The target is NAD(P)H-quinone oxidoreductase subunit I.

Target sequence: MRKETLAAGGASALGKTRRGFCMSKYSIGINKKWCKSCGICIDFCPKNVLGFDEDGKVTLVNEEDCIGCEMCERRCPDYAIKVEGKAK

Starting antibody Fv, with heavy and light chains each numbered sequentially: VH: QVQLQQSGPRLVRPSQTLSLTCAISGDSINNGPARWSWIRQSPSRGLEWLGRTNVLYQVVNDYAVSVKSRITVNPDTSRNQFTLQLNSVTPEDTALYYCARMYAIIEQHQSFFDYWGQGTLVTVSS VL: QSALTQPASVSGSPGQSITISCTGTSSIPVIIVRVSWYQQHPDKAPKVLLYEVSIRASGVSSRFSGSKSGNTASLTISGLQAEDQADYHCSSRLAPKTWVFGGGTKLTVL

A model of the two together, with the target as the first chain:
Amino acid sequence: MRKETLAAGGASALGKTRRGFCMSKYSIGINKKWCKSCGICIDFCPKNVLGFDEDGKVTLVNEEDCIGCEMCERRCPDYAIKVEGKAK
Amino acid sequence: QVQLQQSGPRLVRPSQTLSLTCAISGDSINNGPARWSWIRQSPSRGLEWLGRTNVLYQVVNDYAVSVKSRITVNPDTSRNQFTLQLNSVTPEDTALYYCARMYAIIEQHQSFFDYWGQGTLVTVSS
Amino acid sequence: QSALTQPASVSGSPGQSITISCTGTSSIPVIIVRVSWYQQHPDKAPKVLLYEVSIRASGVSSRFSGSKSGNTASLTISGLQAEDQADYHCSSRLAPKTWVFGGGTKLTVL
């Protein structure tokens, strides 16, 4: 039942992976074809996970900062964005 | 009917903190689709969005880069109001300050500043 | 210095049509997708006219219309009336969670 912080020694250094490792606890799927470019999902994200691409569609900017709150998914009326937990 | 009523001092000395309050009636600061913003207007810069807060899942604050080192927007859910604090002001901060609601009509993909306060002219001078 | 550029002033006679432009910089690729327009009479707060480029807010006359082409959004006022004399502001996102307004356009009805 120990949090990663209590295992912080060498494992924490590797468990707090260097940039480039995919250690995010959450994955975000985006269907740009369904996206209407409204920006509502971006507005309700408590972090800076989401942004706009060149066509005005929602895209990932900092997926690693996602906390799994699902506000973006719950607020998208077109179901263009999904939040899933990653396997441990 | 949503109304935003502003209050606060109209004269602030340089280096001090500008502090304004926006009281909300006809809506709740906890209204999930709403974002509560401060916008100012001056002859030299026109309308300038400063920042926002909301109180849905958690308090989320976003600030314009130009002021983010000096600005704080605080919700007060018990009084149904939110405040602007702008630290270390200079005469360049002299402006007409507005609070405004940005409401998201989620089902219709819409979001815009639909209600504005009456405006408060704040002068920063010695 | 705003990321949205508007003409400082425009004028027209009653009954004419006028157009106010709002042009984004090339460094803000999504800025024109979600443009809103606000009307501001003297000593009053701005009032939304259009959002999403062309959709009129509730209660706004069909004389107000919007369009975009490339990196420029346009507000058109047809059948110009004296009461249309006001300042007009465009607005859009500057970054994912920040907003910007154009410098504003003063409309004079001759």

Every structure and outcome here is a computed prediction, and none comes from measurement.

Is a mutant with heavy R52P in CDR-H2 and heavy I106D in CDR-H3 predicted to bind more strongly than the start?

Result: No, it is predicted to bind more weakly, so the start remains the running best. Heavy R52 forms a salt bridge with target D43, and heavy I106 rests against target I40, R75 and P77. The mutant cannot be placed reliably on the target. Losing the charge pair or putting a charge into a largely nonpolar contact could each be responsible.

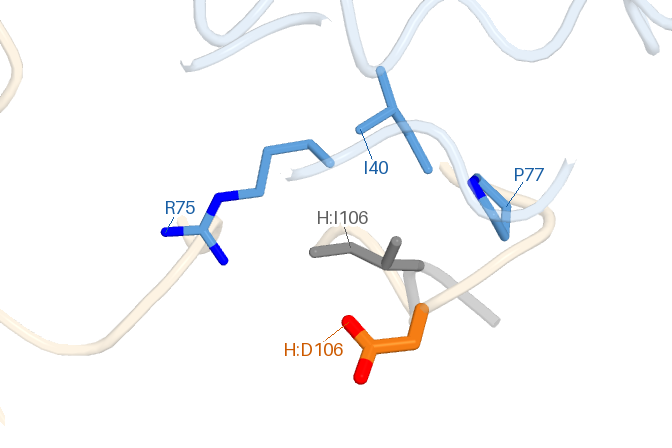
Heavy I106D, overlaid on the earlier pose beside target I40, R75 and P77, with the old side chain gray, the new one orange and target residues blue. The close-ups each come from a single predicted structure, whose polar contacts are dashed; the text counts only contacts that most of the models share.

Where does heavy Y57M in CDR-H2 with light R34S in CDR-L1 belong: stronger binder, weaker binder or no change?

Result: Weaker binder, by prediction. Heavy Y57 covers target C69 and M71, while light R34 hydrogen-bonds to the backbone of target K36 and S37. The new contacts are uncertain, but methionine lacks the flat ring, and serine is probably too short to reach that backbone.

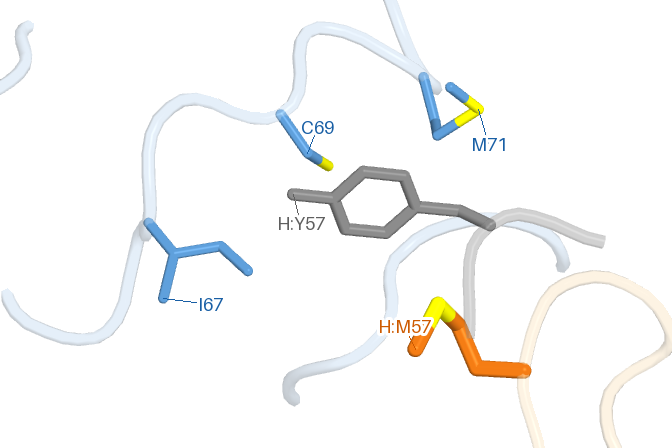
Heavy Y57M, overlaid on the earlier pose near target I67, C69 and M71.

Up, down or flat: how does heavy I105L in CDR-H3 affect predicted binding?

Result: Down. Heavy I105 only grazes target I40, and the mutant has no dependable bound structure, so contacts do not explain the drop.

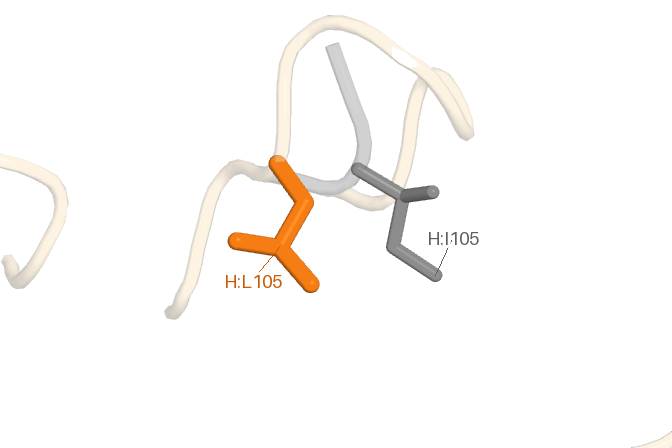
Heavy I105L, with no target residue near enough to draw.

Gain, loss or no change from heavy Y57F together with light R93K in CDR-L3?

Result: A predicted loss. Light R93 pairs with target D43, hydrogen-bonds to the backbone of target G39 and lies against target F52. Lysine keeps the charge but lacks arginine's broad hydrogen-bonding head, while phenylalanine drops the hydroxyl of heavy Y57. With the mutant's placement unresolved, either conservative swap could be the costly one.

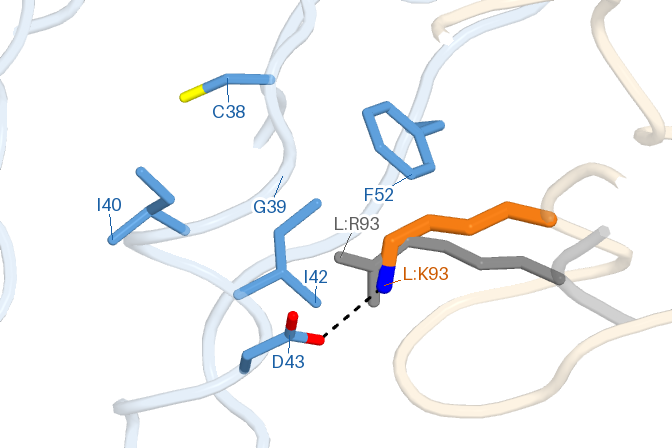
Light R93K among target C38, G39, I40, I42, D43 and F52.

With heavy R35N in CDR-H1 and light V33L in CDR-L1, does the binder become less sticky toward the target?

Result: Yes, it is predicted to be less sticky. Heavy R35 hydrogen-bonds to the backbone of target D43 and leans on target F44, whereas light V33 hardly meets target S37. No trustworthy complex emerges. A short, polar asparagine may suit the target's phenyl ring poorly, though its effect is not isolated.

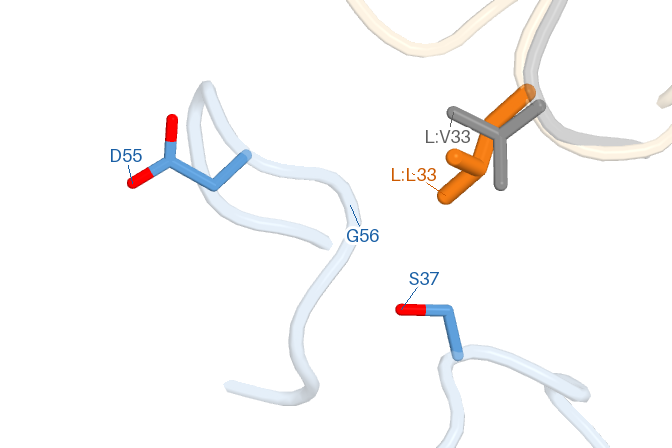
Light V33L, overlaid on the earlier pose near target S37, D55 and G56.

Is heavy G32Q in CDR-H1 predicted to strengthen binding?

Result: No, predicted binding is comparable, and the mutation is not kept. The glycine just brushes target F44, while the glutamine hydrogen-bonds to target R75. That bond may only repay the cost of displacing water and immobilizing a flexible side chain.

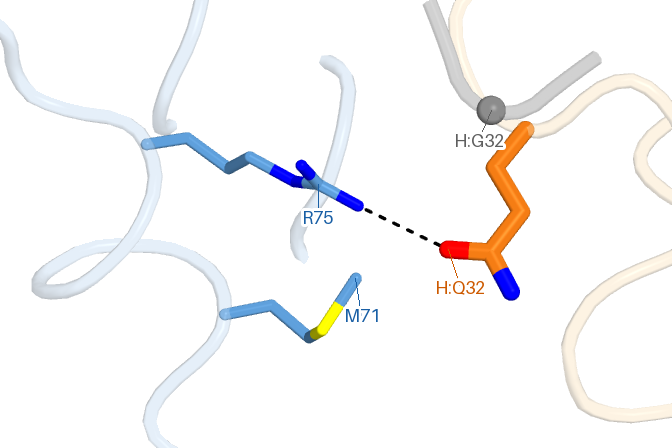
Heavy G32Q beside target M71 and R75.

How would you sort heavy R35S combined with heavy S111A in CDR-H3: stronger binder, weaker binder or no change?

Result: A weaker binder is predicted. The mutant gives up the arginine that reaches target D43 and F44, along with the hydroxyl of heavy S111, which lightly touches target D43. Its binding position is unclear, but two smaller side chains may leave this patch underfilled.

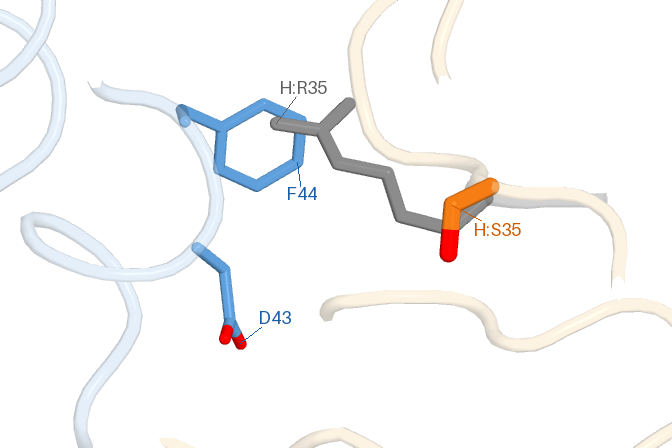
Heavy R35S beside target D43 and F44.

Does heavy S111G alone send predicted binding up, send it down or leave it flat?

Result: Down, so the start is still the running best. The serine's faint contact with target D43 explains little, and the mutant yields no reliable arrangement. Glycine may loosen the loop or leave empty space.

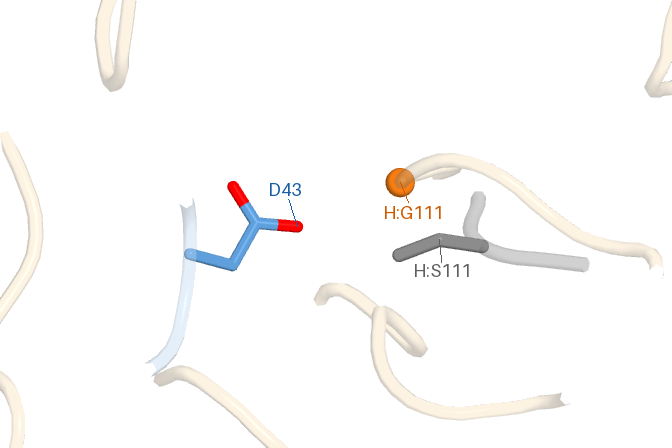
Heavy S111G, overlaid on the earlier pose next to target D43.

Gain, loss or no change from heavy L56V in CDR-H2?

Result: A predicted gain, and this mutant becomes the running best. The leucine contacts target F44, while the valine contacts both target F44 and M71. The backbone of heavy G32 also gains a hydrogen bond to target R75. A more compact hydrophobic side chain may let the neighboring loops settle against these target helices.

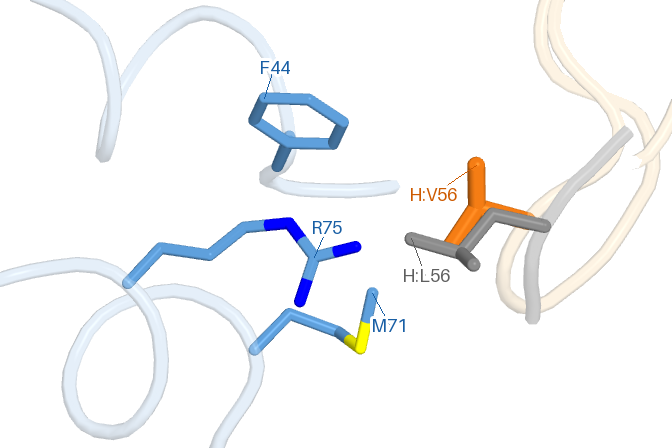
Heavy L56V with target F44, M71 and R75.

Does adding heavy P33Y in CDR-H1 make the binder less sticky?

Result: No, it is predicted to be stickier, and the mutation joins heavy L56V in the running best. The proline skims target F44, and the tyrosine only skims target F44 and R75. Elsewhere, heavy N54 gains a hydrogen bond to the backbone of target D43. The benefit may therefore be indirect, with the loops adjusting once proline's backbone restraint is lifted.

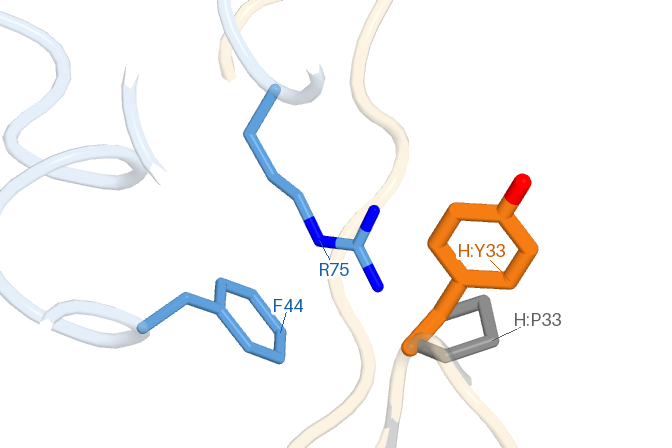
Heavy P33Y near target F44 and R75.

Are heavy A104V and heavy E107K, both in CDR-H3, together predicted to strengthen binding?

Result: No, predicted binding is far weaker, and both are dropped. Valine meets target I40 and F44 just as alanine does, and heavy position 107 stays at the fringe of target P77. Heavy R35, however, trades its salt bridge with target D43 for a backbone hydrogen bond and loses contact with target F44. New packing by heavy Y33 on target F44 and light P96 on target I42 does not appear to compensate. Valine may crowd a snug site, though the charge reversal could also matter.

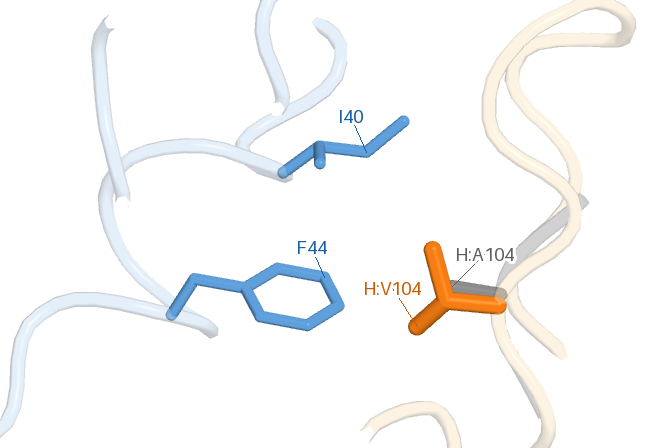
Heavy A104V by target I40 and F44, with the old binder overlaid on the new pose.

Which bin fits heavy H109V in CDR-H3 with light P96K in CDR-L3: stronger binder, weaker binder or no change?

Result: A much weaker binder, as modelled. Heavy H109 nestles against target K36, C38 and P77 and hydrogen-bonds to target D78, while light P96 sits on target G51. The mutant finds no convincing fit. Valine's side chain cannot make that hydrogen bond, and lysine replaces a compact ring with a long, charged chain, so either may contribute.

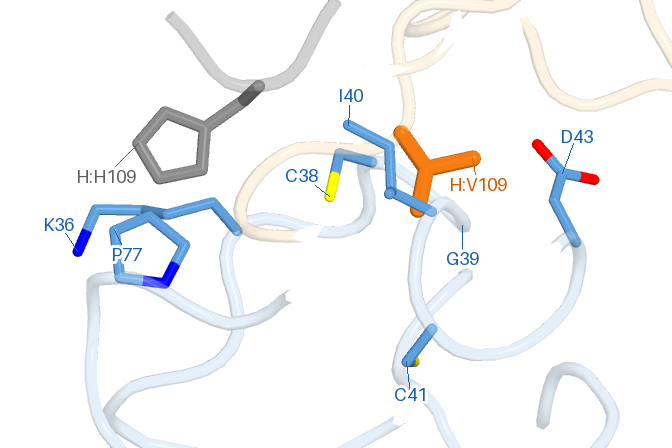
Heavy H109V, overlaid on the earlier pose among target residues including K36, C38 and P77.

Up, down or flat: what does heavy Q58Y in CDR-H2 do to predicted binding?

Result: Down. Tyrosine keeps the glutamine's contact with target P46 and adds target I67. Yet heavy Y57 loses its own contact with target P46, and heavy N54 loses its hydrogen bond to target D43. The larger ring seems to gain ground at its neighbors' expense.

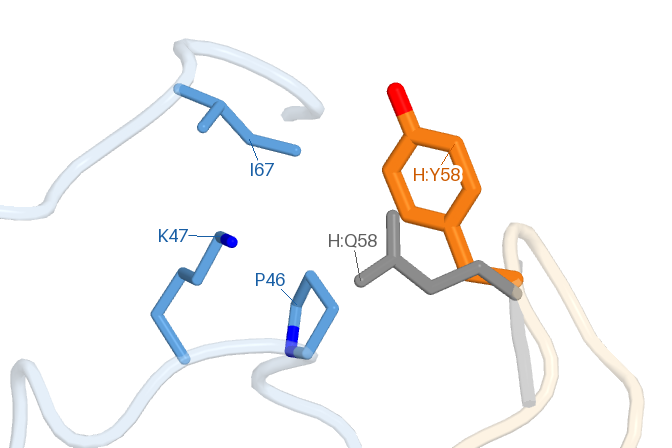
Heavy Q58Y beside target P46, K47 and I67.

Gain, loss or no change from heavy Q110Y in CDR-H3?

Result: A large predicted loss, leaving the running best unchanged. The glutamine scarcely reaches target I40, and the mutant's binding mode is uncertain. Contacts do not account for such a drop, though the loop may lack room for a rigid ring.

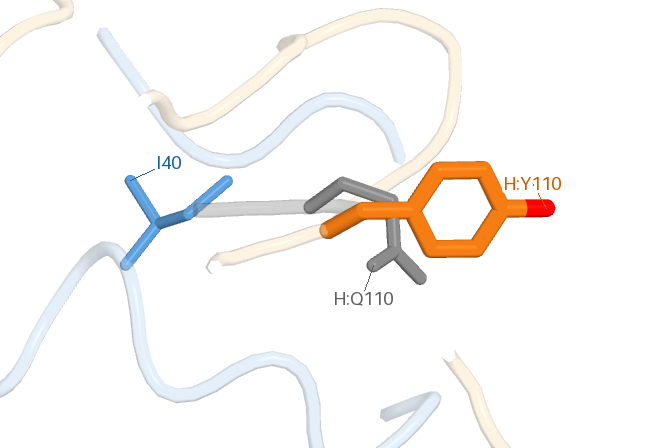
Heavy Q110Y near target I40.

With heavy R35L and heavy S111I, does the binder become less sticky?

Result: No, it is predicted to be stickier, and both mutations are kept. Leucine still lies against target D43 and F44, though without arginine's salt bridge. Isoleucine presses against target I40 and D43, where serine made only a glancing contact. Heavy R52 gains packing against target D43, but it and heavy N54 lose their hydrogen bonds to that residue's backbone, and heavy V56 parts from target M71. Better hydrophobic filling plausibly outweighs these losses, which fits the poorer showing of mutants with small or polar replacements at these positions. Neither mutation can take the credit alone.

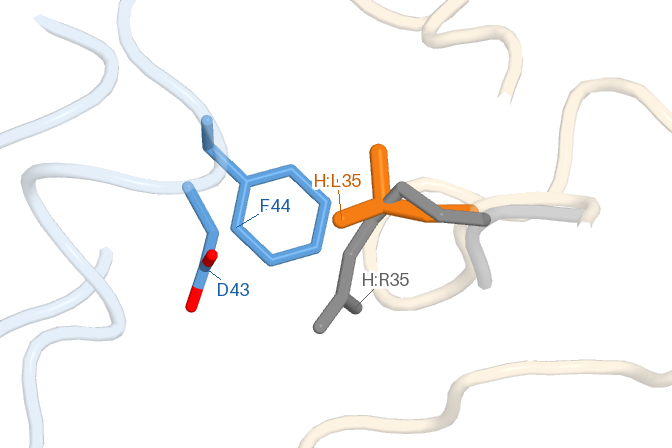
Heavy R35L beside target D43 and F44.

The best design overall carries heavy P33Y, R35L, L56V and S111I, and is predicted to bind far better than the start.

Its sequence: VH: QVQLQQSGPRLVRPSQTLSLTCAISGDSINNGYALWSWIRQSPSRGLEWLGRTNVVYQVVNDYAVSVKSRITVNPDTSRNQFTLQLNSVTPEDTALYYCARMYAIIEQHQIFFDYWGQGTLVTVSS VL: QSALTQPASVSGSPGQSITISCTGTSSIPVIIVRVSWYQQHPDKAPKVLLYEVSIRASGVSSRFSGSKSGNTASLTISGLQAEDQADYHCSSRLAPKTWVFGGGTKLTVL

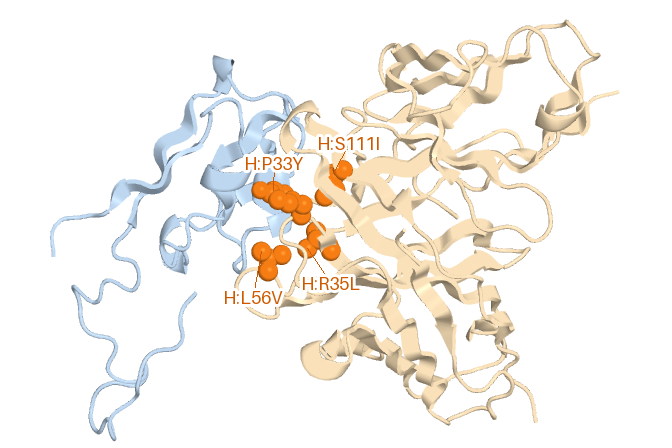
The whole final complex, with the target pale blue, the binder pale orange and side chains that differ from the start as orange spheres.

The predictions favor a binder that surrounds target I40, D43 and F44 with closely fitted hydrophobic side chains: valine at heavy 56, alanine at heavy 104, isoleucine at heavy 106, and leucine at heavy 35 paired with isoleucine at heavy 111. Target D43 still has positive partners in heavy R52 and light R93. Aromatic rings flank this core, with heavy Y33 on target R75 and heavy Y57 across target P46, I67, C69 and M71.

The favored design also keeps hydrogen-bond donors facing the target's loops: heavy H109 for target D78, light R34 and R93 for the backbone of target K36, C38 and G39, and light K97 for target C45, K47 and N48. Support for these retained residues comes from modelled contacts and, where they were changed, only from paired mutations.

The predictions argue against leucine at heavy 105, glycine at heavy 111 and tyrosine at heavy 58 or 110. Less directly, they disfavor short polar residues at heavy 35 and added bulk at heavy 104. They favor filling space near the target's I40–F44 stretch, while treating even lightly contacting CDR-H3 residues as sensitive to change.